The target is a hydrogenase maturation protease from Myxococcota, or possibly one domain of it.

Target sequence: MAVRVIALGSPHGGDDALALELGASLGERYGERVELRLAGRPGPGLLDLLETAAPVLLLDVVRSAASPGTVHRVPLAELESRSLAEEQVSSHGFGPGEALELGRVLGRVLPRGTFVGLEGERFELGAEPSPAMRAACVRFAAAASDALEQLEQERASCTNRV

Starting nanobody, numbered sequentially along the chain: QVQLVESVGGLVQPGDSLRLSCAASGPTERILAVAWFRQVPGKEREFVSHIAFNGKTKYADSVEGRFTISRDSAKRTVYLQMNTLAPEDTAAYYCAAQLFGGPVGYRPSYFASWGQGTLVTVSS

All structures and binding effects described here are computed predictions, and none is an experimental measurement.

The first round, F100I+P103Y, is predicted to be strongly deleterious relative to the starting design, which serves as the reference. Both swaps lie in the nanobody's CDR3 loop. In the reference, Phe100 rests against the target's Pro11, Leu20, Leu38, Ala39 and Gly40, while Pro103 lies against the target's Arg37. The variant cannot be placed reliably on the target, so its contacts are unknown. A branched isoleucine may cover this nonpolar patch less well than a flat ring, and losing proline may loosen the loop, but the two effects cannot be separated.

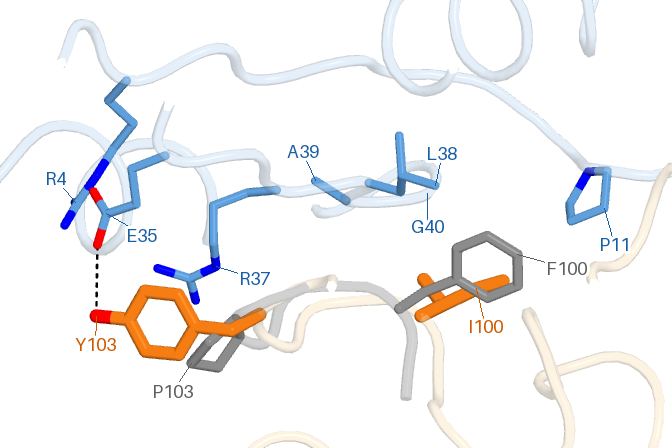
F100I+P103Y near the target's Pro11, Arg37 and Leu38, with old side chains in gray, new ones in orange and target residues in blue. Here and below, any dashes link polar atoms that lie close in one sampled model; some don't hold up in repeat predictions, and the text doesn't count them.

A large deleterious effect is predicted for G101D+P103R. The binder's Gly101 normally forms a main-chain hydrogen bond with the backbone of Leu38, on a strand of the target, and Pro103 meets the neighboring Arg37. The variant has no dependable bound position. Glycine lets two backbones approach closely and can adopt angles that other residues resist, so an aspartate here could disturb the pairing.

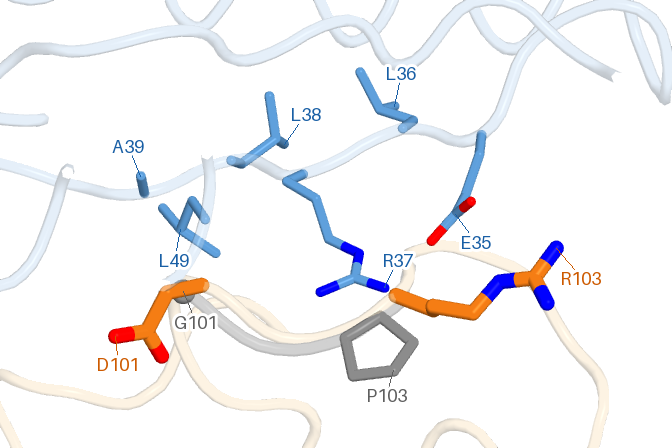
G101D+P103R beside the target's Leu36, Arg37 and Leu38.

G101I+Y106H is also predicted to be highly deleterious. It adds a bulky side chain where Gly101 bonds to the target's Leu38, and it shortens CDR3's Tyr106, which hydrogen-bonds to Glu28 on a target helix. No convincing complex emerges. Histidine can form hydrogen bonds but lacks tyrosine's reach, so either swap could be responsible.

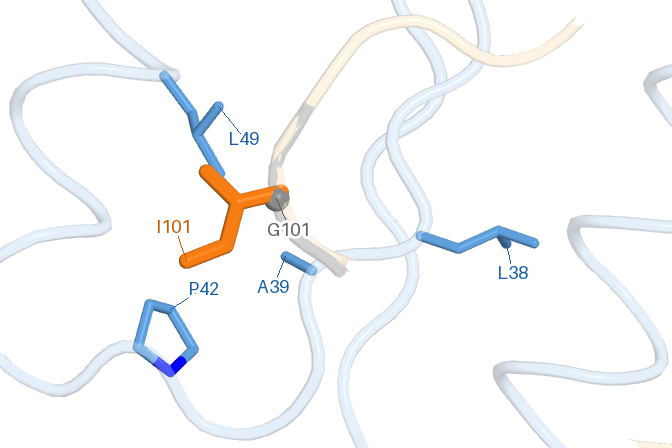
G101I with the target's Leu38, Ala39, Pro42 and Leu49.

The next round, F100I+P103D, is predicted to be strongly deleterious. In principle, an aspartate replacing Pro103 could attract the target's Arg37, but the model finds no trustworthy arrangement in which to see such a pair. This variant shares the loss of the Phe100 ring with the first round. That casts suspicion on isoleucine at 100, although both variants also lack Pro103.

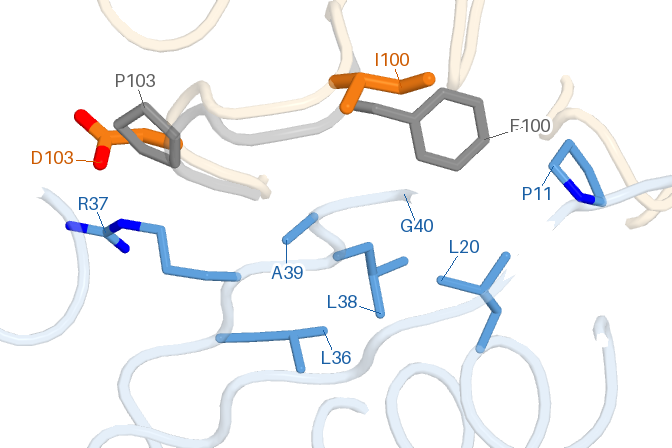
F100I+P103D laid onto the earlier design's pose, near the target's Pro11, Arg37 and Leu38.

For G101K+Y106F, the prediction is again severely deleterious. Phenylalanine keeps the ring of Tyr106 but lacks the hydroxyl suited to bonding with the target's Glu28, and lysine puts a long, charged chain at the backbone contact with the target's Leu38. The binding geometry is left unresolved. Acidic, hydrophobic and basic replacements for Gly101 have now all accompanied large predicted losses, which suggests that having any side chain here is a problem, though each came with a second swap.

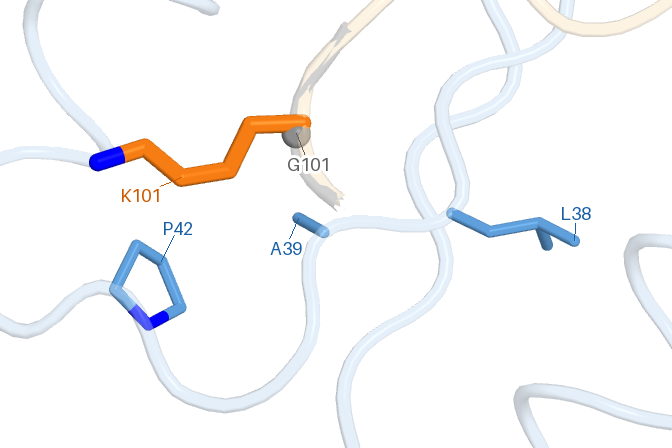
G101K next to the target's Leu38, Ala39 and Pro42.

F53W+V104W is predicted to be beneficial. In CDR2, Phe53 touches the target's Pro11 and Leu20, and the larger Trp53 keeps these partners while extending to Glu21, Ala24 and Leu38. In CDR3, Trp104 preserves the valine's contacts with the target's Leu36 and Leu38 and adds a hydrogen bond between its backbone and that of Leu36. The binder's Arg107 also gains a salt bridge with the target's Glu32. The broad indole rings probably cover more of the largely nonpolar surface spanning helix and strand, though their separate contributions are unknown. Both swaps are carried forward in the new reference.

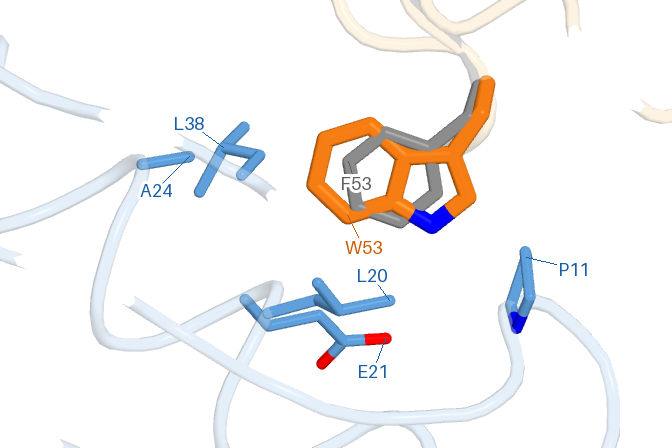
F53W against the target's Pro11, Leu20, Glu21, Ala24 and Leu38.

Against this reference, F100Y+Y106K is predicted to be strongly deleterious. Tyr100 stays on the target's Pro11, Ala39 and Gly40 but loses Leu20, perhaps because a hydroxyl is awkward in these nonpolar surroundings. Lys106 gives up the hydrogen bond to the target's Glu28 and finds no lasting partner, despite its complementary charge. Elsewhere, the binder's Lys58 forms a salt bridge with Glu28 and Pro103 settles against the target's Arg37, but these gains evidently do not compensate. An opposite charge is useful only if the side chain can be positioned to meet its partner.

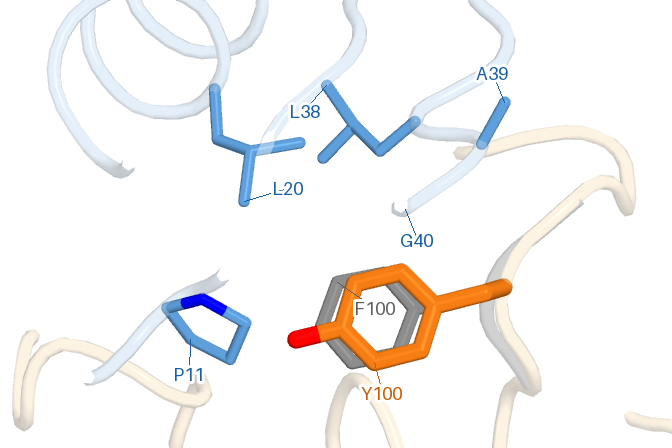
F100Y near the target's Pro11, Leu20, Ala39 and Gly40.

The model predicts L32F+W53N to be highly deleterious. Leu32, in CDR1, normally sits against the target's Leu38, which Trp53 also touches as it stretches from Pro11 to Ala24. The variant gives no reliable docking. A small, polar asparagine could hardly cover the same surface as tryptophan, which is a plausible cause, although crowding by the larger Phe32 cannot be excluded.

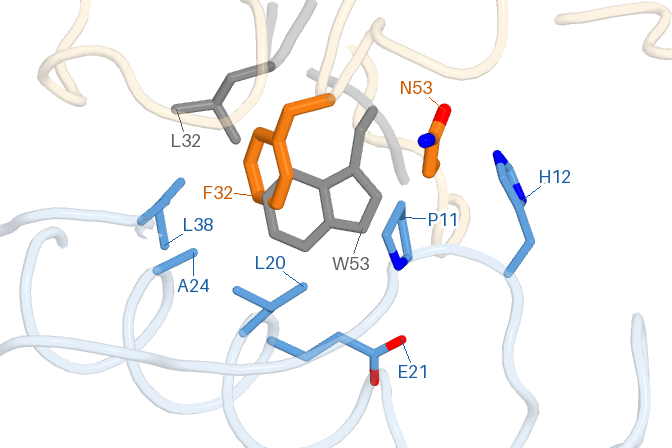
L32F+W53N around the target's Pro11, Leu20, Ala24 and Leu38.

A beneficial effect is predicted for G102A+P103R. Like the glycine before it, Ala102 only grazes the target's Leu36, Arg37 and Leu38. The visible change is at 103, where a proline with little contact in this reference becomes an arginine that lies along the target's Glu35 and Arg37 and forms a salt bridge with Glu32. The binder's Lys58 now pairs with the target's Glu28, and Gly101 gains a backbone hydrogen bond to Arg37. Arginine's length and charge seem well matched to this acidic edge. Its earlier poor showing with G101D may therefore reflect the aspartate, or the absence of the two tryptophans. The variant becomes the reference, with both swaps retained.

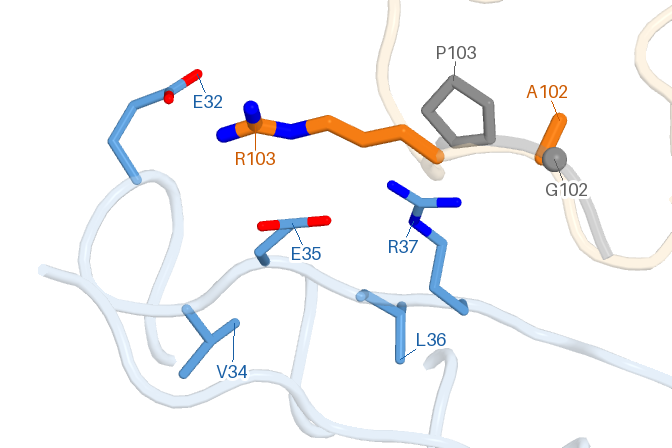
G102A+P103R beside the target's Glu32, Glu35 and Arg37.

With A102E+W104K, the predicted effect is strongly deleterious. Glu102 remains at the fringe of the interface. Lys104 keeps the backbone bond to the target's Leu36 and still touches Leu36 and Leu38, so the local contacts explain little. Farther away, however, Trp53 loses the target's Glu21 and Ala24, and the bridge from Lys58 to the target's Glu28 disappears. One interpretation is that a thin, charged chain fills this hydrophobic site poorly and lets the binder shift away from the helix, though Glu102 may contribute.

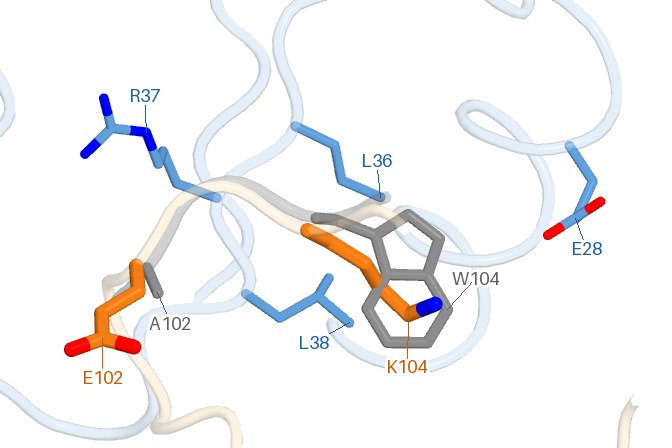
A102E+W104K with the target's Glu28, Leu36, Arg37 and Leu38.

A102G+F111Y is predicted to be beneficial. The restored Gly102 still just brushes the target's strand, and position 111 of CDR3 has no persistent target contact as either phenylalanine or tyrosine. The gains appear at other residues: Trp104 reaches the target's Ala24, and Tyr110 hydrogen-bonds to the target's Glu32. A subtle adjustment of the loop could account for this, but the contacts do not reveal which swap causes it. Because Ala102 proves dispensable here, Arg103 looks the likelier source of the earlier gain. The reference now carries Gly102 and Tyr111.

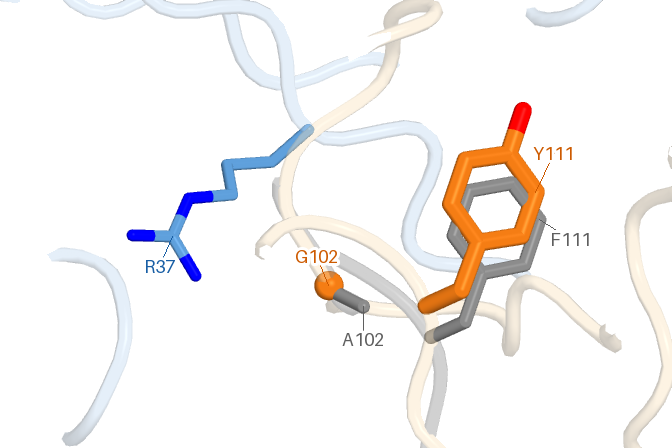
A102G+F111Y, with the target's Arg37 shown.

The pair G102D+Y110F is predicted to be roughly neutral. Asp102 makes only glancing contact with the target's strand, much as glycine does. Phe110 cannot form tyrosine's hydrogen bond to the target's Glu32, and the salt bridge from Arg103 to that glutamate is lost too. These particular links may be worth little individually, as is common for polar contacts that compete with water, or the aspartate may offset their loss. The reference is unchanged.

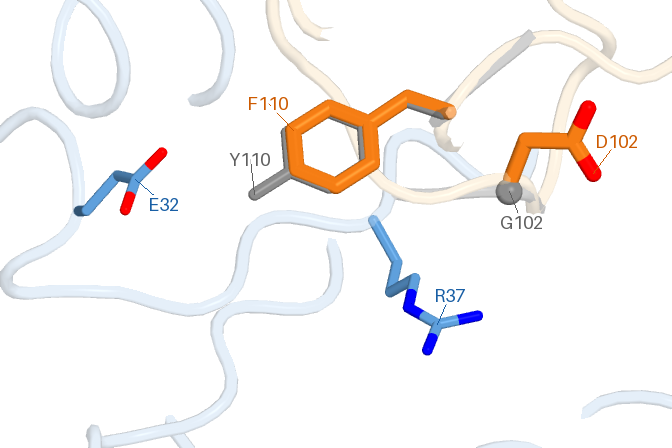
G102D+Y110F near the target's Glu32 and Arg37.

F100I+Y110Q is predicted to be deleterious by a wide margin. Where Phe100 presses against the target's Pro11 and Ala39, Ile100 only skims the patch, and Gln110 has no stable partner. Although Leu32 gains contact with the target's Pro11, Trp53 loses Ala24 and Gly101 loses its bond to Arg37. The binder's Arg103 gives up the target's Glu32 and sits near the like-charged Arg37. Since the previous round tolerates losing the same Glu32 links, isoleucine at 100 is the stronger suspect, in keeping with both earlier variants that contain it.

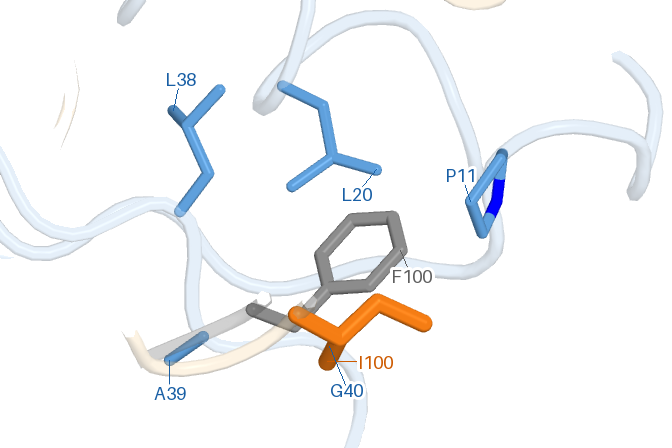
F100I among the target's Pro11, Leu20, Leu38, Ala39 and Gly40.

A strongly deleterious outcome is predicted for G102P+Y106L, and no credible complex is obtained. Position 102 has little direct contact, but proline restricts the backbone immediately beside Gly101 and could distort its pairing with the target's strand. Leucine at 106, meanwhile, cannot reproduce the hydrogen bond that tyrosine makes while lying against the target's Glu28. Either change could undermine the fit.

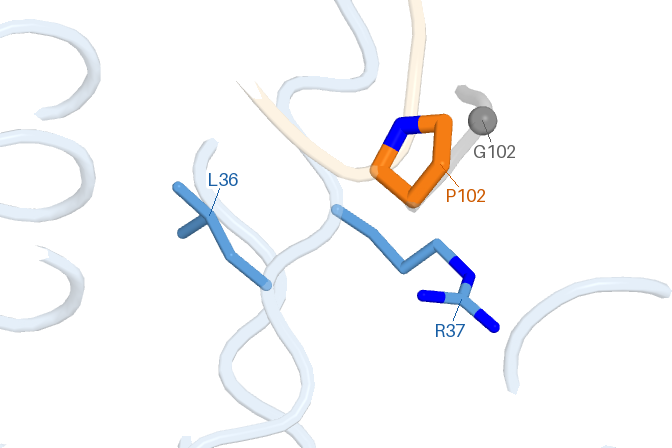
G102P beside the target's Leu36 and Arg37.

L32I+Y106D is predicted to be highly deleterious. Ile32 keeps the leucine's contact with the target's Leu38, whereas Asp106 no longer engages the target. Phe100 picks up the target's Leu20 and Gly40, but Trp104 loses Ala24, and both Arg103 and Tyr110 part from Glu32. Replacing a long hydrogen-bond donor with a short acid near the target's Glu28 is the more likely cause, although the swaps are not tested separately.

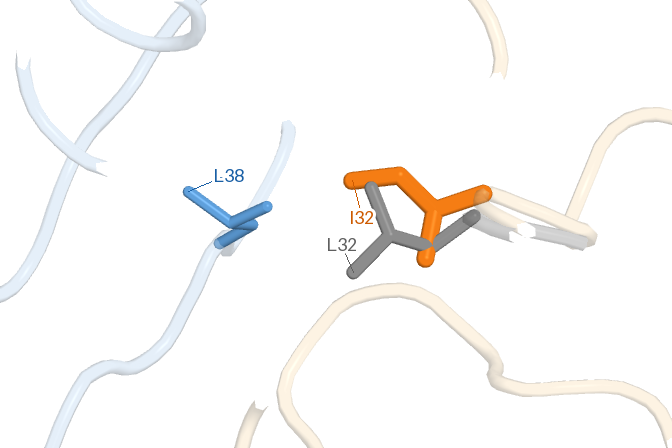
L32I against the target's Leu38.

The best design overall is the reference established by A102G+F111Y. It differs from the start by F53W+P103R+V104W+F111Y, is predicted to bind much better, and has an interface that is modelled with confidence.

Final nanobody: QVQLVESVGGLVQPGDSLRLSCAASGPTERILAVAWFRQVPGKEREFVSHIAWNGKTKYADSVEGRFTISRDSAKRTVYLQMNTLAPEDTAAYYCAAQLFGGRWGYRPSYYASWGQGTLVTVSS

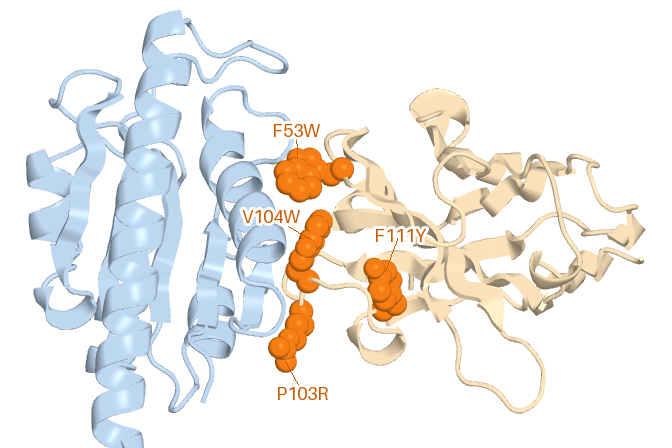
The whole final complex, with the target in pale blue, the binder in pale orange and the side chains that differ from the start as orange spheres.

The predictions favor a binder that covers the target's nonpolar surface from Pro11 and Leu20 across Ala24 to Leu36, Leu38 and Ala39 with large aromatic side chains. Trp53, Phe100 and Trp104 fill this role, with Leu32 adding an aliphatic contact to the target's Leu38. The favored designs also bond to the target's strand through the backbones of residues 101 and 104, keeping glycine at 101.

Around that core, the predictions favor hydrogen-bond donors and well-placed positive charges facing the target's acids: Tyr106 and Lys58 at Glu28, and Arg103, Arg107 and Tyr110 at Glu32. Every variant lacking Tyr106 fares much worse, while the Glu32 links from 103 and 110 appear more expendable. Position 102 accepts glycine, alanine or aspartate, and Tyr111 is retained without a clear direct role. Because all swaps come in pairs, the cautions are inferences: avoid a side chain at 101, isoleucine or tyrosine at 100, small polar or charged replacements for the tryptophans, proline at 102, and any replacement for Tyr106 that cannot bond to the target's Glu28.